The target is a ferredoxin from Teredinibacter turnerae, and the binder is a nanobody, numbered sequentially along its chain. All structures and outcomes here are computed, not measured.

Target: MAKAQLTFKDIDLTLTVPVGVRVIEISDKLGSGIIYGCREGDCGTCLMKVDEGWSNLSTISVVEDKILRENSAGKHHRLACQAQVLGDVTVSPA

Starting design: QVQLVESGGGLVQPGGSLRLSCAASGFTSDDVVMGWFRQDPGKEREFVAALLIGLGAEAYADSVKGRFTISRDNAKNTLYLQMNNPKPEDTAVYYCARQAGRGRRLTEESFKYWGQGTQVTVSS

Predicted complex (target, then binder):
């Protein structure tokens, strides 16, 4: 029932999505530049840049944080397969 | 055998409302993208709105954001376009469309199945 705006900057597309959806689920359907390998947060291939709305994504788990560090992720990066949309957010491929 | 049948088109006054329907039959999966396109005579079809079935995500062309709403009745397997506050520029033939498989950009070329179209005329 609750909805939020998810914008993919690389394809200039904004969608209204249910709160709680994982970014990779939407990205996969649209052919965005955000890629993935395992979808389970194990490998870091779904790395994305959070351009706006950093605080509107689900909390980073200890497991995700470890994978982000192991893949030398930048300051405002998340794993698309782990990040759930809780409010308006803009993302792009890392 | 899949089929898309649009209905609900007609004449509407600016500022009024109209609801288009697209009855879908023969589909076996909820993991698809469906949408609405429209076409003026002599022009290419343009994207209006899309719904990522199953996920419930919605996308709209900038020209209709805040005025049109896409939705689906799961029990009736029917896609809707609620057109609020229509403008003369919204006059067109409206087409229901469905992608065949894994989603791509929301362009005419990515949709395989099309309805016959329904005319919407917004009087000036």
């Amino acid at each position: 029932m609750a909805k939020a705006q998810l914008t993919f900057k690389d394809i200039d597309l904004t969608l209204t999505v249910p709160v709680g959806v994982r970014v990779i689920e939407i990205s996969d359907k649209l052919g965005s530049g955000i890629i993935y390998g395992c979808r389970e947060g194990d490998c870091g291939t779904c790395l994305m840049k959070v351009d706006e709305g950093w605080s509107n994504l689900s909390t980073i788990s200890v497991v995700e944080d470890k994978i982000l560090r192991e893949n030398s992720a930048g300051k405002h990066h998340r794993l698309a397969c782990q990040a759930q949309v809780l409010g308006d957010v803009t993302v792009s491929p890392a | 055998q899949v089929q898309l049948v649009e209905s609900g088109g007609g004449l509407v006054q600016p500022g009024g409302s109209l609801r288009l329907s697209c009855a879908a039959s023969g589909f076996t999966s909820d993991d698809v993208v469906m949408g609405w396109f429209r076409q003026d005579p002599g022009k290419e079809r343009e994207f209006v709105a899309a719904l990522l079935i199953g996920l419930g995500a919605e996308a709209y062309a900038d020209s209709v954001k805040g005025r049109f709403t896409i939705s689906r009745d799961n029990a009736k397997n029917t896609l809707y376009l609620q057109m609020n506050n229509p403008k003369p520029e919204d006059t067109a033939v409206y087409y229901c469309a469905r992608q065949a498989g894994r989603g791509r950009r929301l362009t005419e070329e990515s949709f395989k199945y099309w309805g016959q179209g329904t005319q919407v005329t917004v009087s000036s």

CDR2 lies along a target strand and the neighbouring helix. Binder L52 packs against target L15, I26, K29 and L30, and binder L55 against target E25, I26 and K29. Binder A57 and A59 rest on target V17 and L15, while E58 between them forms a salt bridge with target K3 and a backbone hydrogen bond with target T16. From CDR1, D31 pairs with target K29. In CDR3, R102 reaches target D28 and Y36, and L106 covers target L13 and L30. Each trial modifies the parent, the best design so far.

Trial 1 changes L to Y at position 55, G to R at 103 and L to R at 106. The leucines sit on the target's helix and its L13/L30 patch, and the glycine skims target residues 28 to 31. The variant is predicted to bind much more weakly. No reliable pose emerges, so the cause is uncertain, though an arginine would suit that hydrophobic patch poorly.

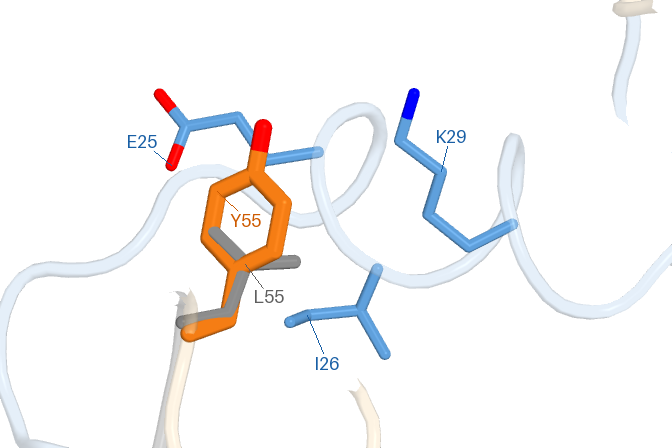
L to Y at position 55 beside target E25, I26 and K29, with the old side chain gray, the new one orange and target residues blue. In every panel, a dashed line is a polar contact in that particular model; the text goes by what most predictions agree on, which may be fewer bonds.

Trial 2 substitutes G to Y at position 56, A to S at 59 and R to P at 104. Of the old residues only A59 packs firmly, against target L15. Predicted binding is weaker. S59 keeps that contact and adds a hydrogen bond to the backbone of target T14, while Y56 and P104 stay peripheral. The contacts do not explain the decline.

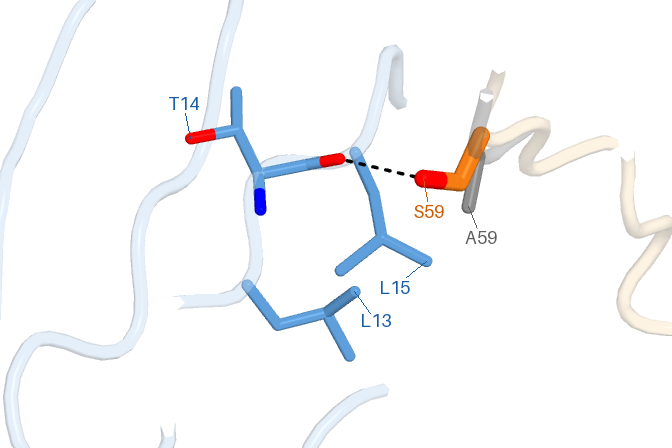
A to S at position 59, with target L13, T14 and L15.

Trial 3 makes two CDR3 substitutions, G to P at position 101, which has no lasting contact, and R to G at 105, which grazes target I11 and L30. The pair is predicted to stabilize the complex and is carried forward. G105 now hydrogen bonds, backbone to backbone, with target K29 and L30. Glycine probably lets the loop approach the end of the helix, and proline may stiffen it, but their shares cannot be separated.

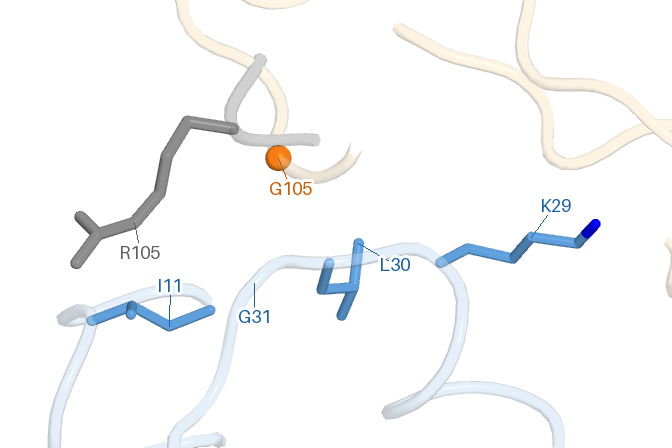
R to G at position 105, with target I11, K29, L30 and G31.

Trial 4 tries V to L at position 33, L to V at 55 and R to K at 104. In the parent, V33 leans on target K29, L55 on target E25 and I26, and R104 bonds to the backbone of target D28. Predicted binding is about the same, and the parent stays. K104 keeps the bond and adds a salt bridge to target D28, while V55 retains only target I26 and L33 sits loosely. Gains and losses may cancel.

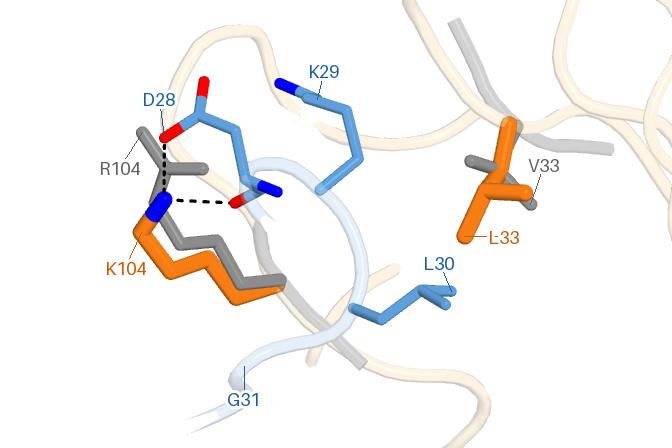
R to K at position 104 and V to L at 33, near target D28, K29 and L30.

In trial 5, A to W at position 59 and L to D at 106 replace the residues on target L15 and on target L13 and L30. This design is predicted to bind more weakly. W59 spreads across all three leucines, but D106 loses target L30 and binder L52 slips off target L15 and I26. The indole may crowd its neighbours, and a carboxylate is probably costly on this nonpolar surface.

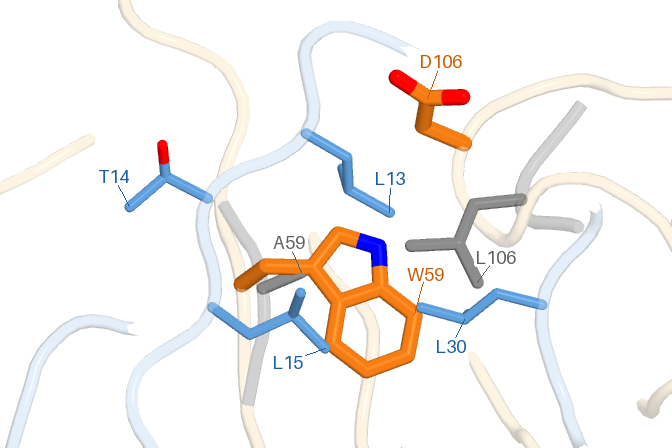
A to W at position 59 and L to D at 106, with target L13, L15 and L30.

Trial 6 pairs V to I at position 33, beside target K29, with G to A at 103, which has no stable contact. The result is predicted to bind more tightly and becomes the parent. Both new residues only brush target K29, with I33 also near target L30, so contacts offer little explanation. A less flexible CDR3 or better packing within the binder could be responsible.

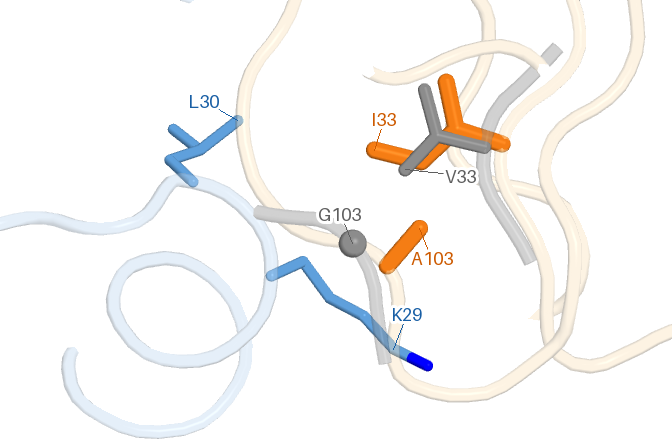
V to I at position 33 and G to A at 103, with target K29 and L30.

Trial 7 changes A to P at position 57 and A to Q at 59, the alanines lying on target V17 and L15. These substitutions are predicted to destabilize the complex severely, and the pose is too uncertain to read. Proline may distort the backbone beside binder E58, or glutamine may fit poorly against the target strand.

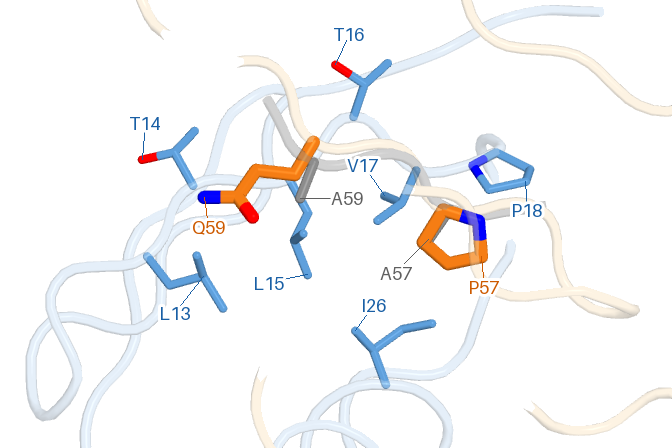
A to P at position 57 and A to Q at 59, along target L13 to P18.

Trial 8 introduces L to F at position 52, R to Y at 104 and L to T at 106. L52 contacts target L15, I26 and K29, R104 bonds to target D28, and L106 covers target L13 and L30. Much weaker binding is predicted. F52 adds target L30, but binder L55 leaves target I26, Y104 lacks the hydrogen bond, and T106 hardly reaches its leucines. Losses in both loops probably outweigh the extra aromatic contact.

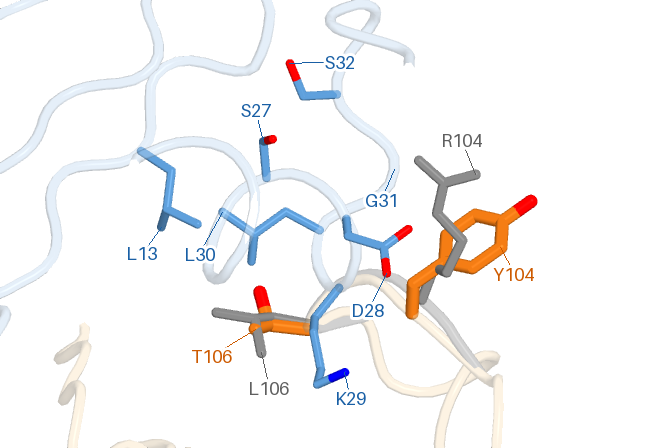
R to Y at position 104 and L to T at 106, with target L13, D28, K29, L30 and G31.

Trial 9 substitutes A to P at position 103, G to K at 105 and L to V at 106. A103 grazes target K29, G105 bonds to its backbone, and L106 sits on the leucine patch. The model predicts far weaker binding. K105 bonds to target L30 instead, V106 reaches only target L13, and binder D31 and R104 lose hydrogen bonds to the helix. The loop seems to shift, and valine may be too short.

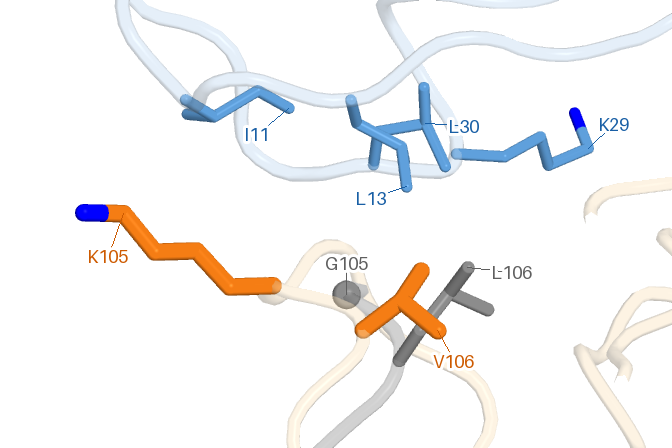
G to K at position 105 and L to V at 106, with target L13, K29 and L30.

Trial 10 changes I to V at position 53, G to L at 54 and A to T at 100, none in steady contact with the target. The set is predicted to stabilize the complex and is kept. The new residues make no steady contact either. Binder R104 now packs against target D28, though close to the like charge of target K29, and binder L52 leaves target L15. The benefit is presumably indirect, through loop shape.

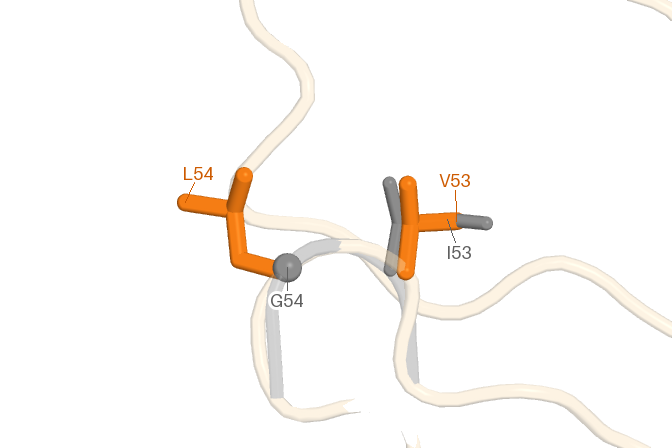
I to V at position 53 and G to L at 54, with no target residue close enough to draw.

Trial 11 makes R to S at position 102, T to A at 107 and E to L at 108. In this parent none holds a contact, including R102. Predicted binding is essentially unchanged, so the parent stands. The replacements also stay clear of the target, which suggests that R102's original salt bridge is no longer needed.

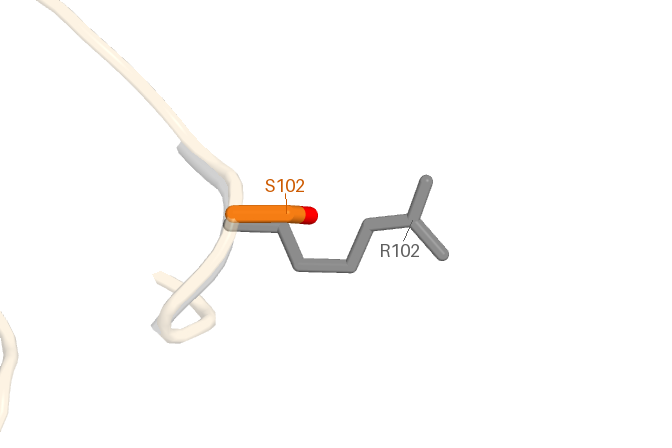
R to S at position 102, with no target residue near enough to show.

Trial 12 combines S to D at binder position 29 with R to S at 102, both off the interface. The complex is predicted to be about as stable, and neither substitution is kept. The added aspartate finds no partner, which probably explains its lack of effect.

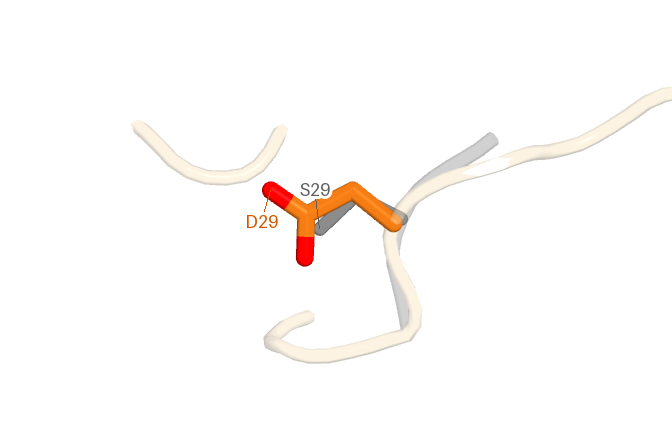
S to D at binder position 29, with no target residue within drawing range.

Trial 13 tries E to R at position 58, A to G at 103 and G to S at 105. E58 pairs with target K3 and T16, while A103 grazes target K29 and G105 bonds to it. The variant is predicted to bind far more weakly. R58 keeps the backbone bond but sets a positive charge beside target K3, and S105 and binder D31 lack the bonds to the backbone of target K29. Repulsion and loop displacement may both contribute.

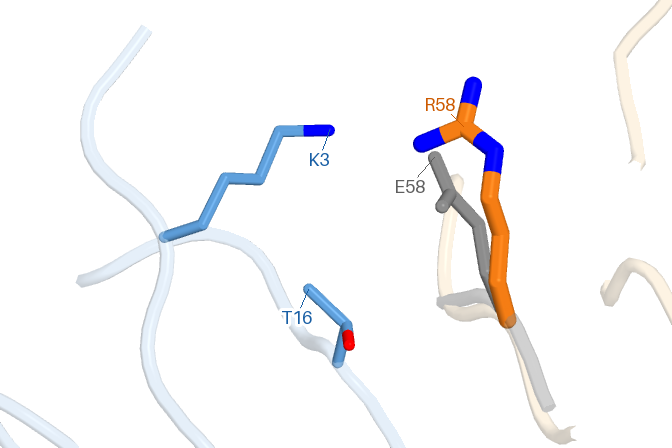
E to R at position 58, with target K3 and T16.

Trial 14 changes I to E at position 33, now packed against target K29, and A to S at 57, on target V17. Together they are predicted to destabilize the complex strongly. E33 forms a salt bridge with target K29, but binder D31 loses both its links to that lysine, and binder L52 leaves target I26. S57 still meets target V17. The new acid seems to displace an existing partner, at the likely cost of burying more polar groups.

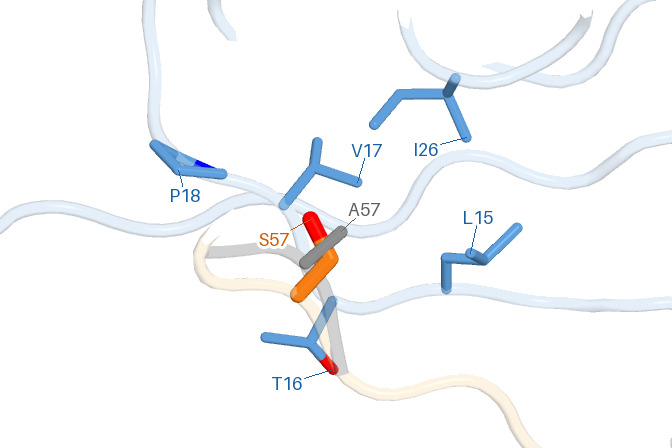
A to S at position 57, with target L15 to P18 and I26.

Trial 15 substitutes G to A at position 105, which bonds to target K29, and L to D at 106, on target L13 and L30. Predicted binding is much weaker. A105 loses the backbone bond, D106 keeps only target L13, and binder D31 and R104 give up their hydrogen bonds to the helix. Binder R102 regains target D28 without making up the loss. Even a methyl at 105 may be too much, although the aspartate could account for the drop.

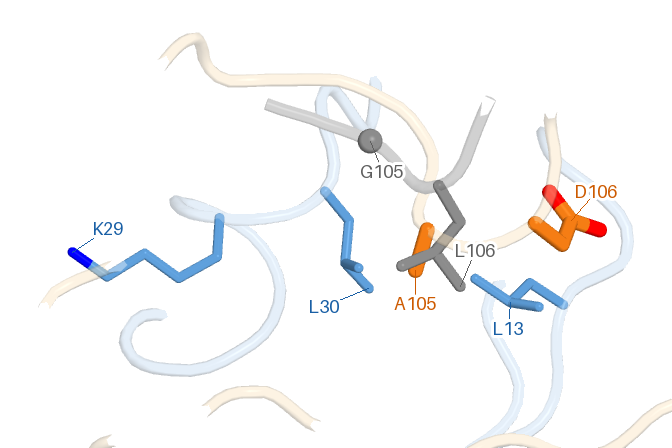
G to A at position 105 and L to D at 106, with target L13, K29 and L30.

Trial 16 makes T to A at position 107 and F to Y at 111, both without lasting target contacts. Predicted binding is no different to speak of, and the parent remains. Binder G105 gains a backbone bond to target L30, but the new side chains stay off the interface, probably leaving them little influence.

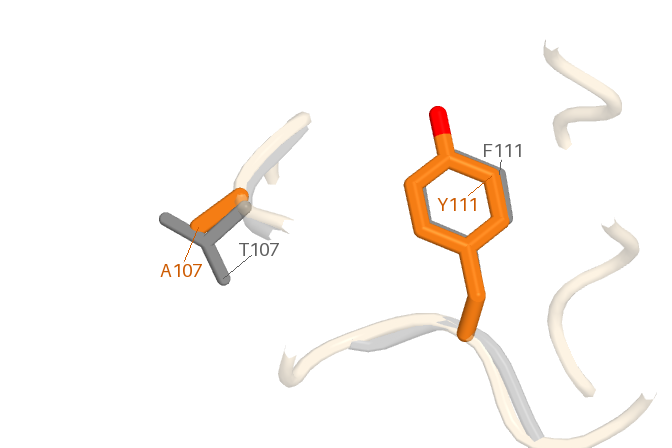
T to A at position 107 and F to Y at 111, with no target residue close enough to show.

The best design comes from trial 10 and carries I33, V53, L54, T100, P101, A103 and G105. It is predicted to bind much more tightly than the starting design, with a confidently modelled interface.

Final design: QVQLVESGGGLVQPGGSLRLSCAASGFTSDDVIMGWFRQDPGKEREFVAALLVLLGAEAYADSVKGRFTISRDNAKNTLYLQMNNPKPEDTAVYYCARQTPRARGLTEESFKYWGQGTQVTVSS

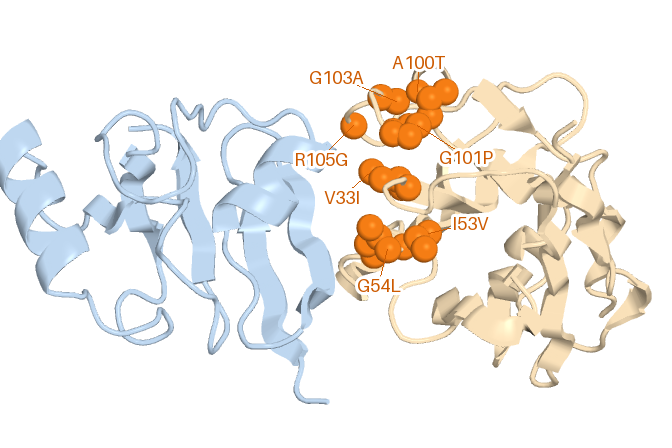
The final complex, with the target pale blue, the binder pale orange and side chains that differ from the start as orange spheres.

The predictions favor a binder that covers the target's hydrophobic strand and helix while hydrogen bonding to exposed backbone. Binder L52 and L55 suit target I26 and its surroundings, with valine apparently tolerated at 55. Alanines at 57 and 59 fit target V17 and L15, and leucine at 106 spans target L13 and L30. Acidic D31 and E58 answer target K29 and K3, an aliphatic residue at 33 lies beside target K29, and arginine or lysine at 104 serves target D28. Glycine at 105 appears to let the backbone meet the end of the helix.

The predictions disfavor shorter or charged residues at 106, side chains at 105, larger or polar replacements for the CDR2 alanines, a positive charge at 58 and a second acid at 33. Each was tried alongside other substitutions, so these are patterns rather than isolated effects. Positions 102, 107, 108 and 111 look permissive, and loop residues with little direct contact are worth varying, since they feature in every predicted gain.